Engineer: The target is a YARHG domain-containing protein from an unclassified Clostridium: MAENTNTQDDYYIFPDSDSRYYTEDELRMCADEELRLGRNEIYARHGYIFGSADLNSYFQSMNWYHGYLTADQFDDSVLNEYERANLDMIKREEEWRK

The starting binder is a nanobody: QVQLQESGGGLVQAGGSLRLSCATSTHNIDRFSMAWFRQAPGKEREFVAVLRKREDTDDYANSVKNRFTISRDNAKNTVYLQMNSLKPEDTAVYYCAAKYRRFGSGKPSRRFNWGQGTQVTVSS

Here is the predicted structure of the unmutated complex.
Amino acid sequence: MAENTNTQDDYYIFPDSDSRYYTEDELRMCADEELRLGRNEIYARHGYIFGSADLNSYFQSMNWYHGYLTADQFDDSVLNEYERANLDMIKREEEWRK
Amino acid sequence: QVQLQESGGGLVQAGGSLRLSCATSTHNIDRFSMAWFRQAPGKEREFVAVLRKREDTDDYANSVKNRFTISRDNAKNTVYLQMNSLKPEDTAVYYCAAKYRRFGSGKPSRRFNWGQGTQVTVSS
């Protein structure tokens, strides 16, 4: 169990996904699981509620996570330009690996 | 924090082979994604090869597929780049990079750790 006193950033896969653009090089280094969870983390930071049991269990274990938007309620307009670009880059990397 | 030291660079004739090594300070090299990048004079650094966690596959730049092989020796905490059928276009400084992957713990690290590089020169 992670301690929460000094380490809030310790729980994010992509802590600055809302404030900088990621590069192909750094994403190329990520494991498949980091890409999948990190992509969903961008949604999770905006309160997205996941239907899949593994994603739900993962994010519920994070102190920062507060789900309140079902898939039907979620609107992509909450994402900023960095987040949209980073989602695209992560998806492109996942497709490149197929 | 892992430290990386490349070795094995040098001068080689076109068509030849060379093996680069990247010694790491970690006892748990399989918890890292390990990669090779290269930079030729006047060019941007480019991806060469990556070896991700055991559950993932290797990947290579198109320009080196079927000529280069990345591998690791967990007992020696070392990553290798076997380079065969070398071309003058492969001339570059080669850098080892490491990224720690972490889930379900309190201390994820997203930093790349870079080595200092090793020069590879392929004569025509």

How does it sit?

Analyst: Every structure and outcome here is computed, without experimental confirmation. Numbering runs sequentially along each chain, with no antibody scheme.

The binder's S33 and A35 in CDR1, F37 in the framework, and K99 and F112 in CDR3 surround M29 on a target helix. In CDR2, R52 hydrogen-bonds to the backbone of target R28 and C30. Binder R45, R52 and K99 form salt bridges with target D25, E93 and E34, respectively.

Engineer: Take that as the baseline, replaced whenever a design beats it. How does the binder with D59->N/K107->N compare in predicted affinity?

Analyst: It matches the baseline closely, and neither change is kept. D59 in CDR2 rests against target W96, and K107 in CDR3 against target D10. The pose shifts and neither asparagine finds a steady partner, suggesting those contacts contribute little.

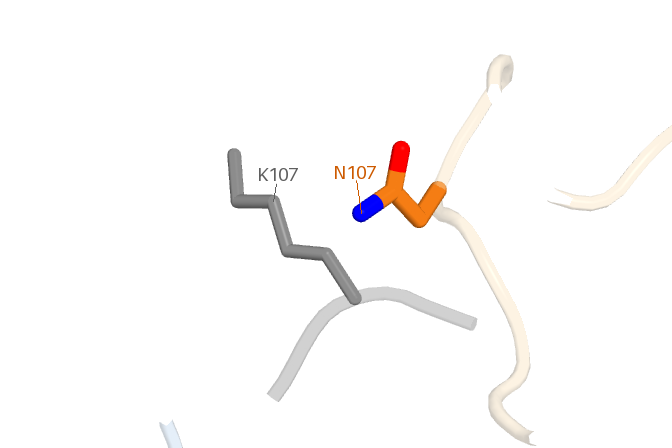
K107->N, with the old binder laid onto the new pose: old side chain gray, new orange, and target residues blue, though none is near enough to draw here. Throughout, dashed lines are the polar contacts of just the one model drawn; only those that persist from model to model count as bonds in the text.

Engineer: Is predicted binding worse or better with N28->G/K107->T/R110->F?

Analyst: Better, and this becomes the baseline. In CDR3, position 107 trades target D10 for Y12. R110 lies along target I13, F14 and P15, whereas F110 meets I13 and E34. Position 28 in CDR1 has no steady contact either way. The pose shifts, and binder F112 leaves target M29. Uncharged side chains may suit the nonpolar patch around target I13, but no change can be credited alone.

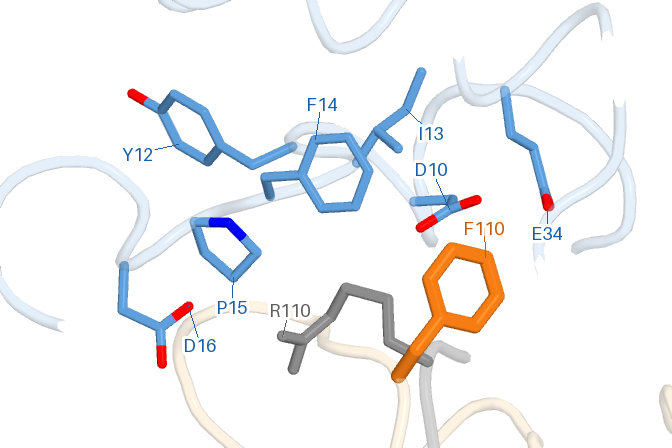
R110->F beside target I13, F14, P15 and E34.

Engineer: Is R52->N/F110->S likely to gain or lose affinity?

Analyst: Likely to lose a great deal, with no reliable pose. Asparagine is probably too short to reproduce R52's bonds to the target backbone, and serine offers little of F110's surface to target I13. Either could account for it.

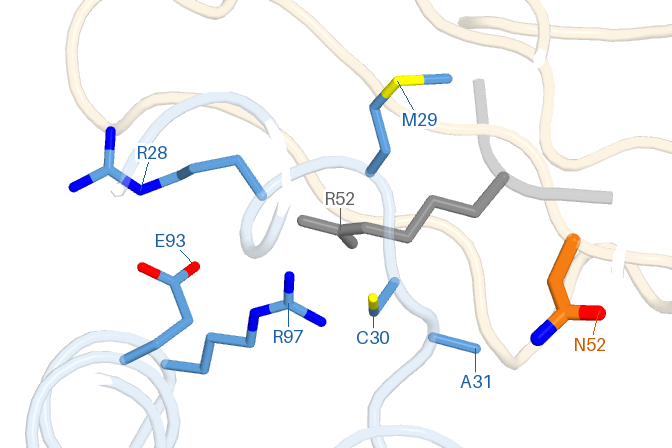
R52->N with target R28, C30, E93 and R97.

Engineer: Explain whether R52->E/F112->T gains or loses affinity.

Analyst: It loses heavily in the prediction, and its placement is uncertain. Glutamate cannot donate arginine's hydrogen bonds to the backbone of target R28 and C30, and it brings negative charge toward target E93. Threonine also removes the ring lying against target E26.

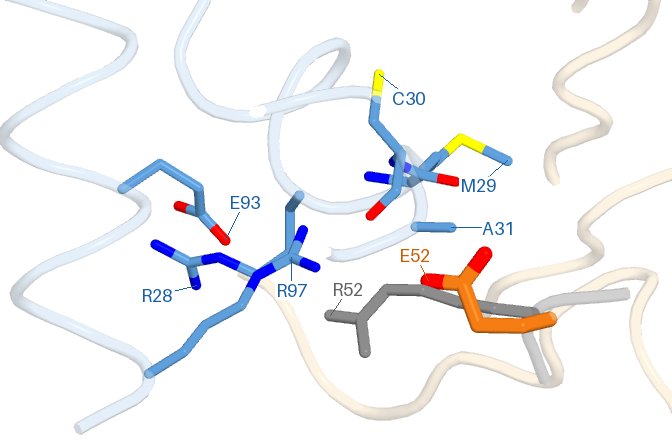
R52->E laid onto the earlier pose, near target R28, C30 and E93.

Engineer: How does D59->Y/R101->K compare with the baseline?

Analyst: Its predicted affinity falls far short. Y59 keeps target W96, adds R97 and hydrogen-bonds to D32. In CDR3, R101 only grazes target N4 and T5, while K101 lies against Y11. Binder F112 regains target M29, but F110 loses target I13. These contacts do not explain so large a drop.

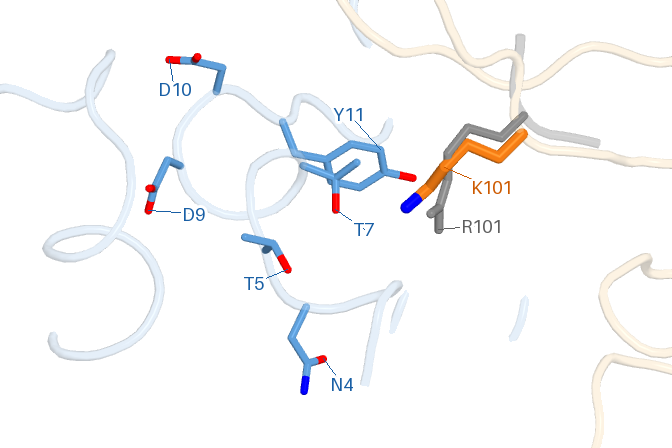
R101->K near target N4, T5 and Y11.

Engineer: Is binding worse or better with A35->L/T107->V/F112->W?

Analyst: Much worse, as modelled, and no dependable pose emerges. In the baseline, A35 touches target M29, T107 target Y12, and F112 target E26. Leucine may crowd the methionine's space, but the other two changes cannot be ruled out.

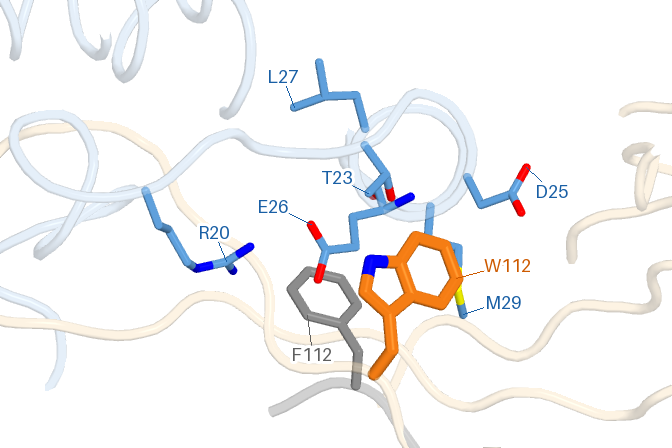
F112->W laid onto the earlier pose, beside target D25, E26 and M29.

Engineer: Would you expect R31->N/E55->D to gain or lose affinity?

Analyst: Likely neither; predicted affinity holds, and the baseline stays. Position 31 in CDR1 loses a glancing touch on target E3. In CDR2, E55 contacts target A31 and D32 and bonds to the latter's backbone, while the shorter aspartate makes no steady contact. Less repulsion from target D32 may offset the lost bond.

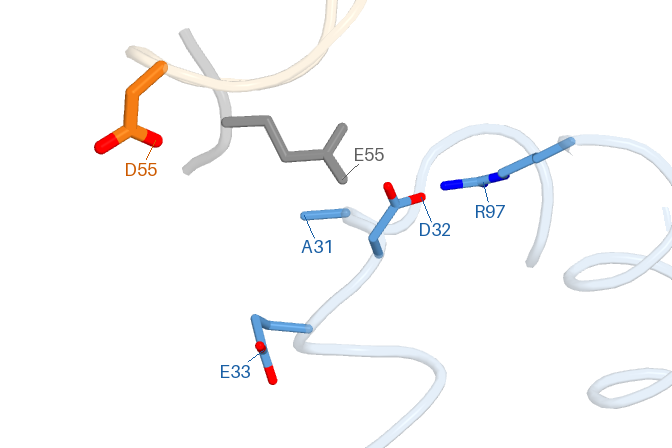
E55->D near target A31 and D32.

Engineer: Does S33->M/R54->K gain or lose affinity?

Analyst: It loses much of its predicted affinity and cannot be placed reliably. S33 hydrogen-bonds to the backbone of target M29, and methionine lacks the hydroxyl and needs more room. That seems the likelier cause, since R54 in CDR2 only brushes target A31 and E33.

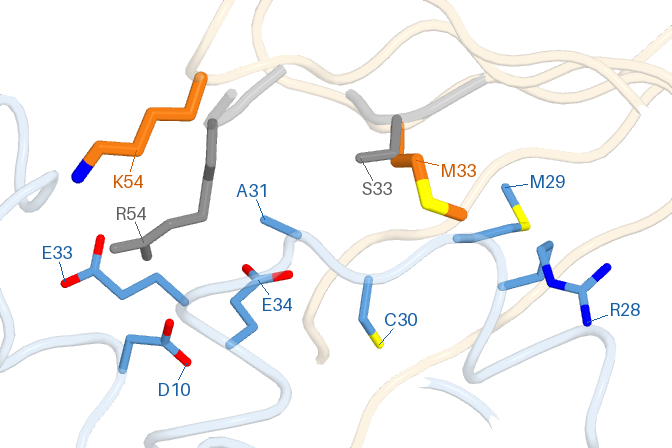
S33->M/R54->K laid onto the earlier pose, with target M29, A31 and E33.

Engineer: How does K99->Y/F112->W compare in affinity?

Analyst: It is predicted to outperform the baseline, and replaces it. K99 touches target M29 and C30 and pairs with E34. Y99 gives up that salt bridge, hydrogen-bonds to target E26 and lies against E26 and M29. W112 covers target D25, E26 and M29, where phenylalanine reaches only E26.

The pose shifts: binder V50 and R52 gain target M29, and R101 bonds to the backbone of target Y12. Binder A97, F110 and W114 lose target M29, I13 and D25, respectively. The two rings plausibly enclose the methionine better. F112->W is also in the earlier design containing A35->L, so that loss probably involves its companions.

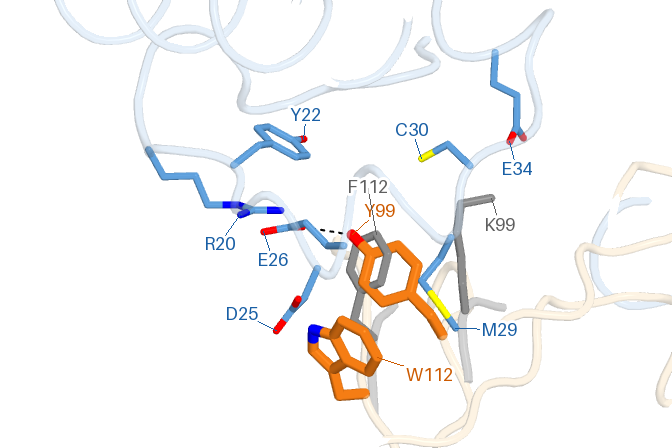
K99->Y/F112->W with target D25, E26, M29 and E34.

Engineer: Is modelled binding worse or better with Y99->F/P108->W?

Analyst: Better, and both changes carry forward. F99 loses the hydrogen bond but stays against target E26 and M29, so the hydroxyl appears dispensable. In CDR3, position 108 exchanges target P15 for Y11, an aromatic partner for tryptophan.

As the pose shifts, framework F37 and F47 close on target M29. R101 loses its bond to target Y12 and gains a salt bridge with E34, while F110 leaves target P15. The gain could come from either change.

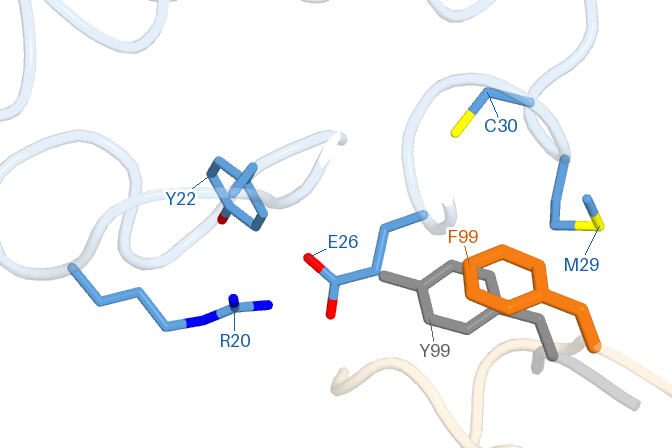
Y99->F beside target E26 and M29.

Engineer: Assess whether D56->G/T57->S/R101->L is likely to gain or lose affinity.

Analyst: Likely to lose it. Positions 56 and 57 in CDR2 have no steady target contact before or after. R101 rests on target I13, bonds to its backbone and pairs with E34, whereas leucine touches target Y11 and P15. The missing polar interactions are the probable cost.

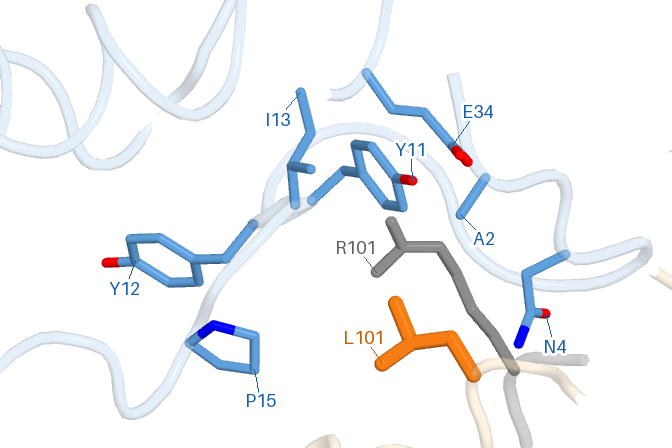
R101->L with target Y11, I13, P15 and E34.

Engineer: Explain whether F32->R/F99->D/F110->N gains or loses.

Analyst: It loses predicted affinity sharply, leaving no trustworthy pose. F32 in CDR1 has no steady partner, but F99 covers target E26 and M29, and F110 now sits against target F14, Y22 and E26. Small polar replacements probably forfeit that packing, and aspartate may repel the glutamate.

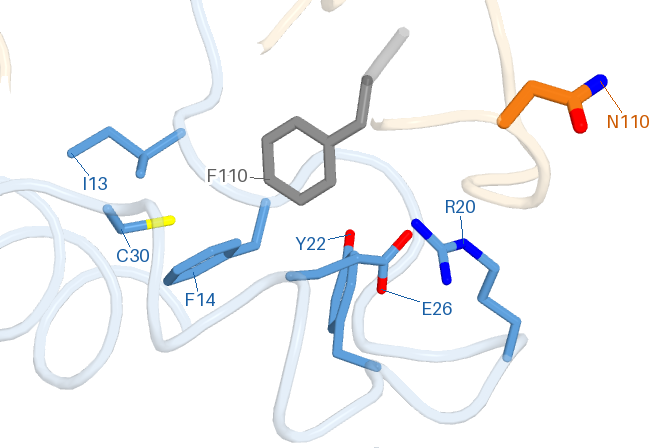
F110->N laid onto the earlier pose, near target F14, Y22 and E26.

Engineer: How does R31->L/F99->R/S109->V compare with the baseline?

Analyst: It falls far short in computed affinity, and its pose is unresolved. Neither R31 nor S109, in CDR3, steadily touches the target in the baseline. Suspicion falls on arginine, which replaces a ring with a charge beside target M29.

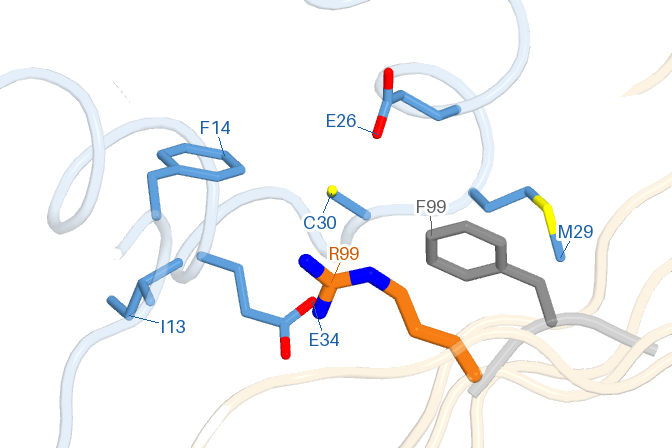
F99->R near target E26, M29 and E34.

Engineer: Is binding worse or better with just F99->R/S109->V?

Analyst: Far worse than the baseline in the prediction, again without a settled pose. The loss therefore does not require R31->L. Removing F99 from target E26 and M29 remains the likely reason, though valine could disturb the loop.

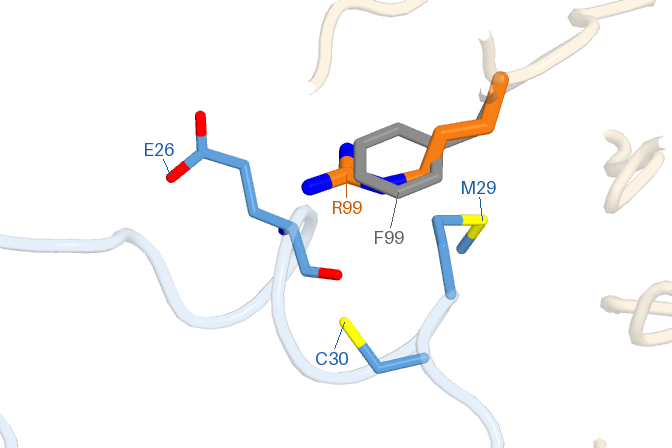
F99->R laid onto the earlier pose, with target E26, M29 and C30.

Engineer: Is F99->R/W112->T likely to gain or lose affinity?

Analyst: Likely to lose a lot. In a shifted pose, R99 leaves target E26, touches M29 and C30 and pairs with E34. T112 only skims target E26 and M29, which tryptophan covers along with D25.

Binder R45 gains a salt bridge to target D25, and R52 and A97 pick up target A31 and M29. However, binder F47, R52 and D59 lose target M29, E93 and W96, respectively. New salt bridges apparently cannot replace the aromatic enclosure.

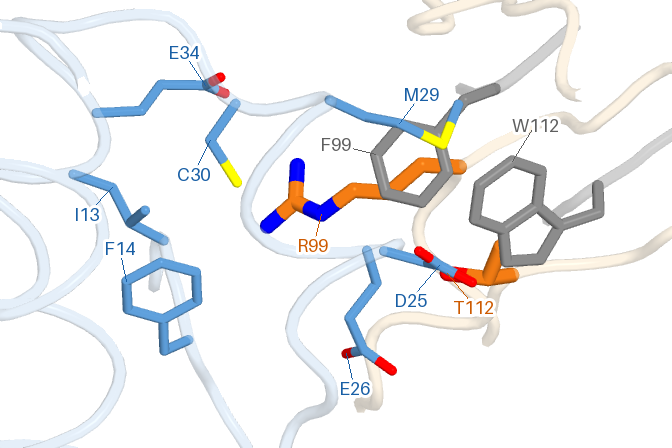
F99->R/W112->T with target D25, E26, M29 and E34.

Engineer: Does S33->A/M34->V gain or lose against the baseline?

Analyst: It loses greatly in modelled affinity, with no clear placement. Alanine removes the hydroxyl that S33 offers the backbone of target M29. M34, also in CDR1, has no steady target contact, but this position usually faces the nanobody's core, so valine could act indirectly.

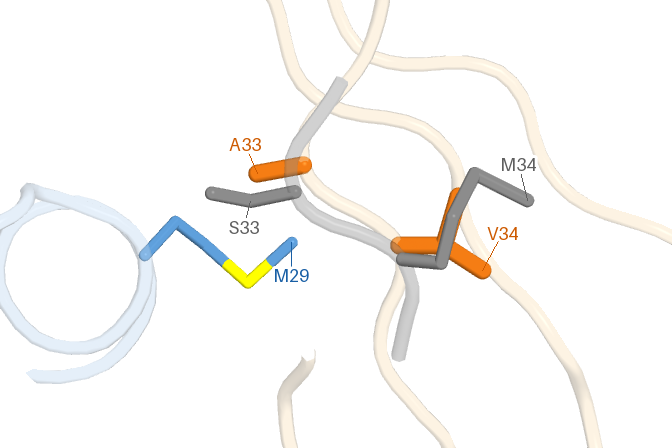
S33->A/M34->V beside target M29.

Engineer: How does R101->L/W112->I compare?

Analyst: Its expected affinity falls far below the baseline's, and the pose is unreliable. Leucine cannot make arginine's bonds to target I13 and E34, and isoleucine lacks tryptophan's broad face for target D25, E26 and M29. The drop exceeds that of the other R101->L design, suggesting W112 matters, although the accompanying changes differ.

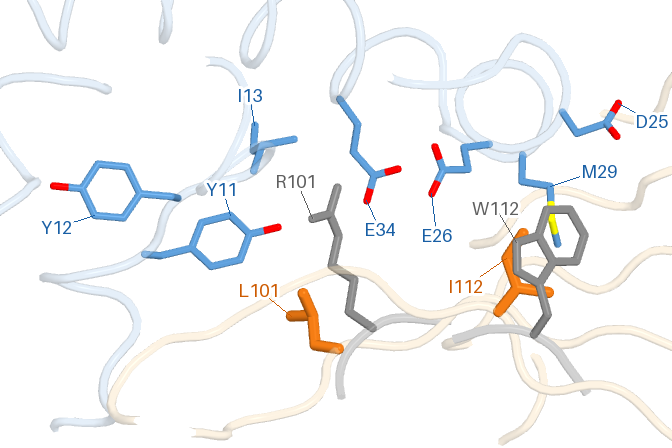
R101->L/W112->I with target I13, D25, E26, M29 and E34.

Engineer: Is predicted binding worse or better with R54->S/F99->R?

Analyst: Much worse, with no convincing pose. R54 has no steady contact in the baseline, whereas F99 lies on target E26 and M29. Every design containing F99->R drops steeply, which implicates it even though it never appears alone.

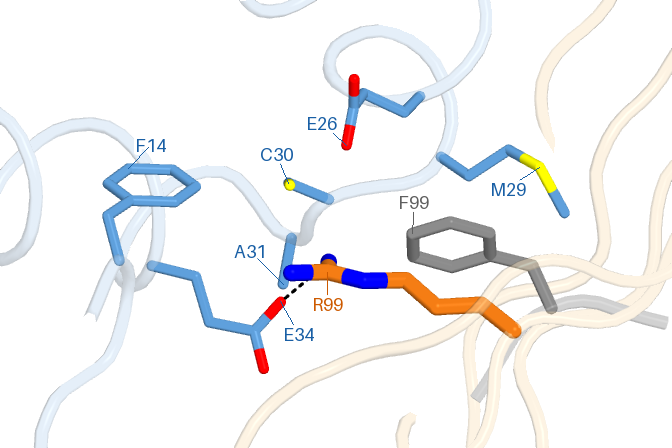
F99->R among target F14, E26, M29 and E34.

Engineer: Assess whether S33->I/V50->W/W112->H is likely to gain or lose affinity.

Analyst: Likely to lose heavily, and the binder's position is uncertain. All three original residues touch target M29. Isoleucine removes serine's hydrogen bond, tryptophan at 50 in CDR2 may overfill the pocket, and histidine at 112 offers a smaller, more polar ring. Their effects cannot be separated.

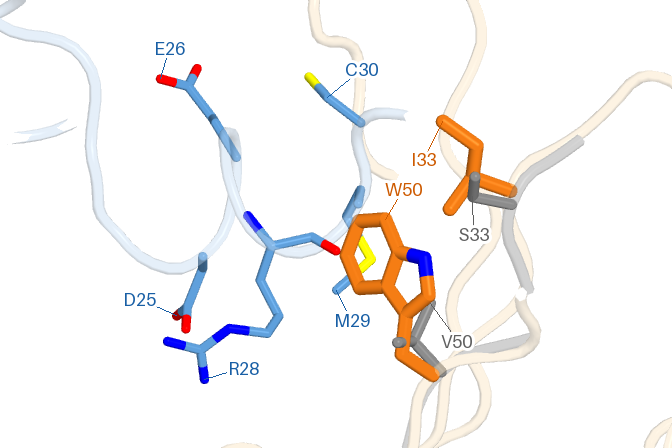
S33->I/V50->W laid onto the earlier pose, near target R28, M29 and C30.

Engineer: Which design is best overall?

Analyst: The one carrying N28->G/K99->F/K107->T/P108->W/R110->F/F112->W. It is predicted to bind far better than the start, with a confidently modelled interface. Its sequence is: QVQLQESGGGLVQAGGSLRLSCATSTHGIDRFSMAWFRQAPGKEREFVAVLRKREDTDDYANSVKNRFTISRDNAKNTVYLQMNSLKPEDTAVYYCAAFYRRFGSGTWSFRWNWGQGTQVTVSS

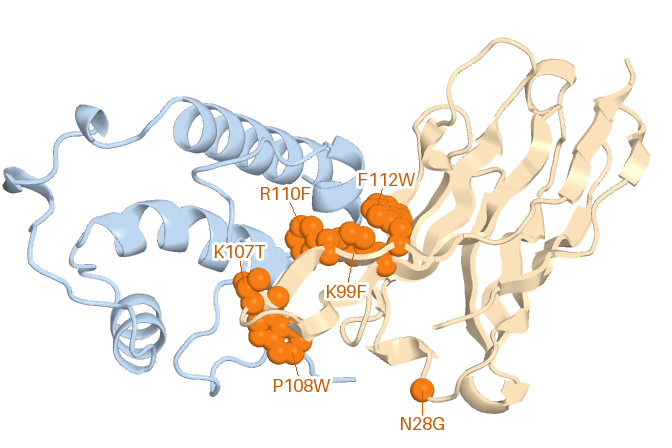
The final complex, with the target pale blue, the binder pale orange and side chains that differ from the start as orange spheres.

Engineer: What does this target want from a binder?

Analyst: The predictions favor a largely nonpolar pocket around target M29, lined by binder A35, F37, F47, V50, F99 and W112. They favor serine at 33 and arginine at 52 for bonds to the target backbone, and arginine at 101 to reach target I13 and E34. Rings at 108 and 110 appear to suit target Y11, F14 and Y22, while binder positions 55 and 107 look more tolerant.

They disfavor arginine or aspartate at 99, smaller side chains at 112, small polar ones at 110, and added bulk at 33, 35 or 50. Since the changes come in groups, each of these preferences remains an inference.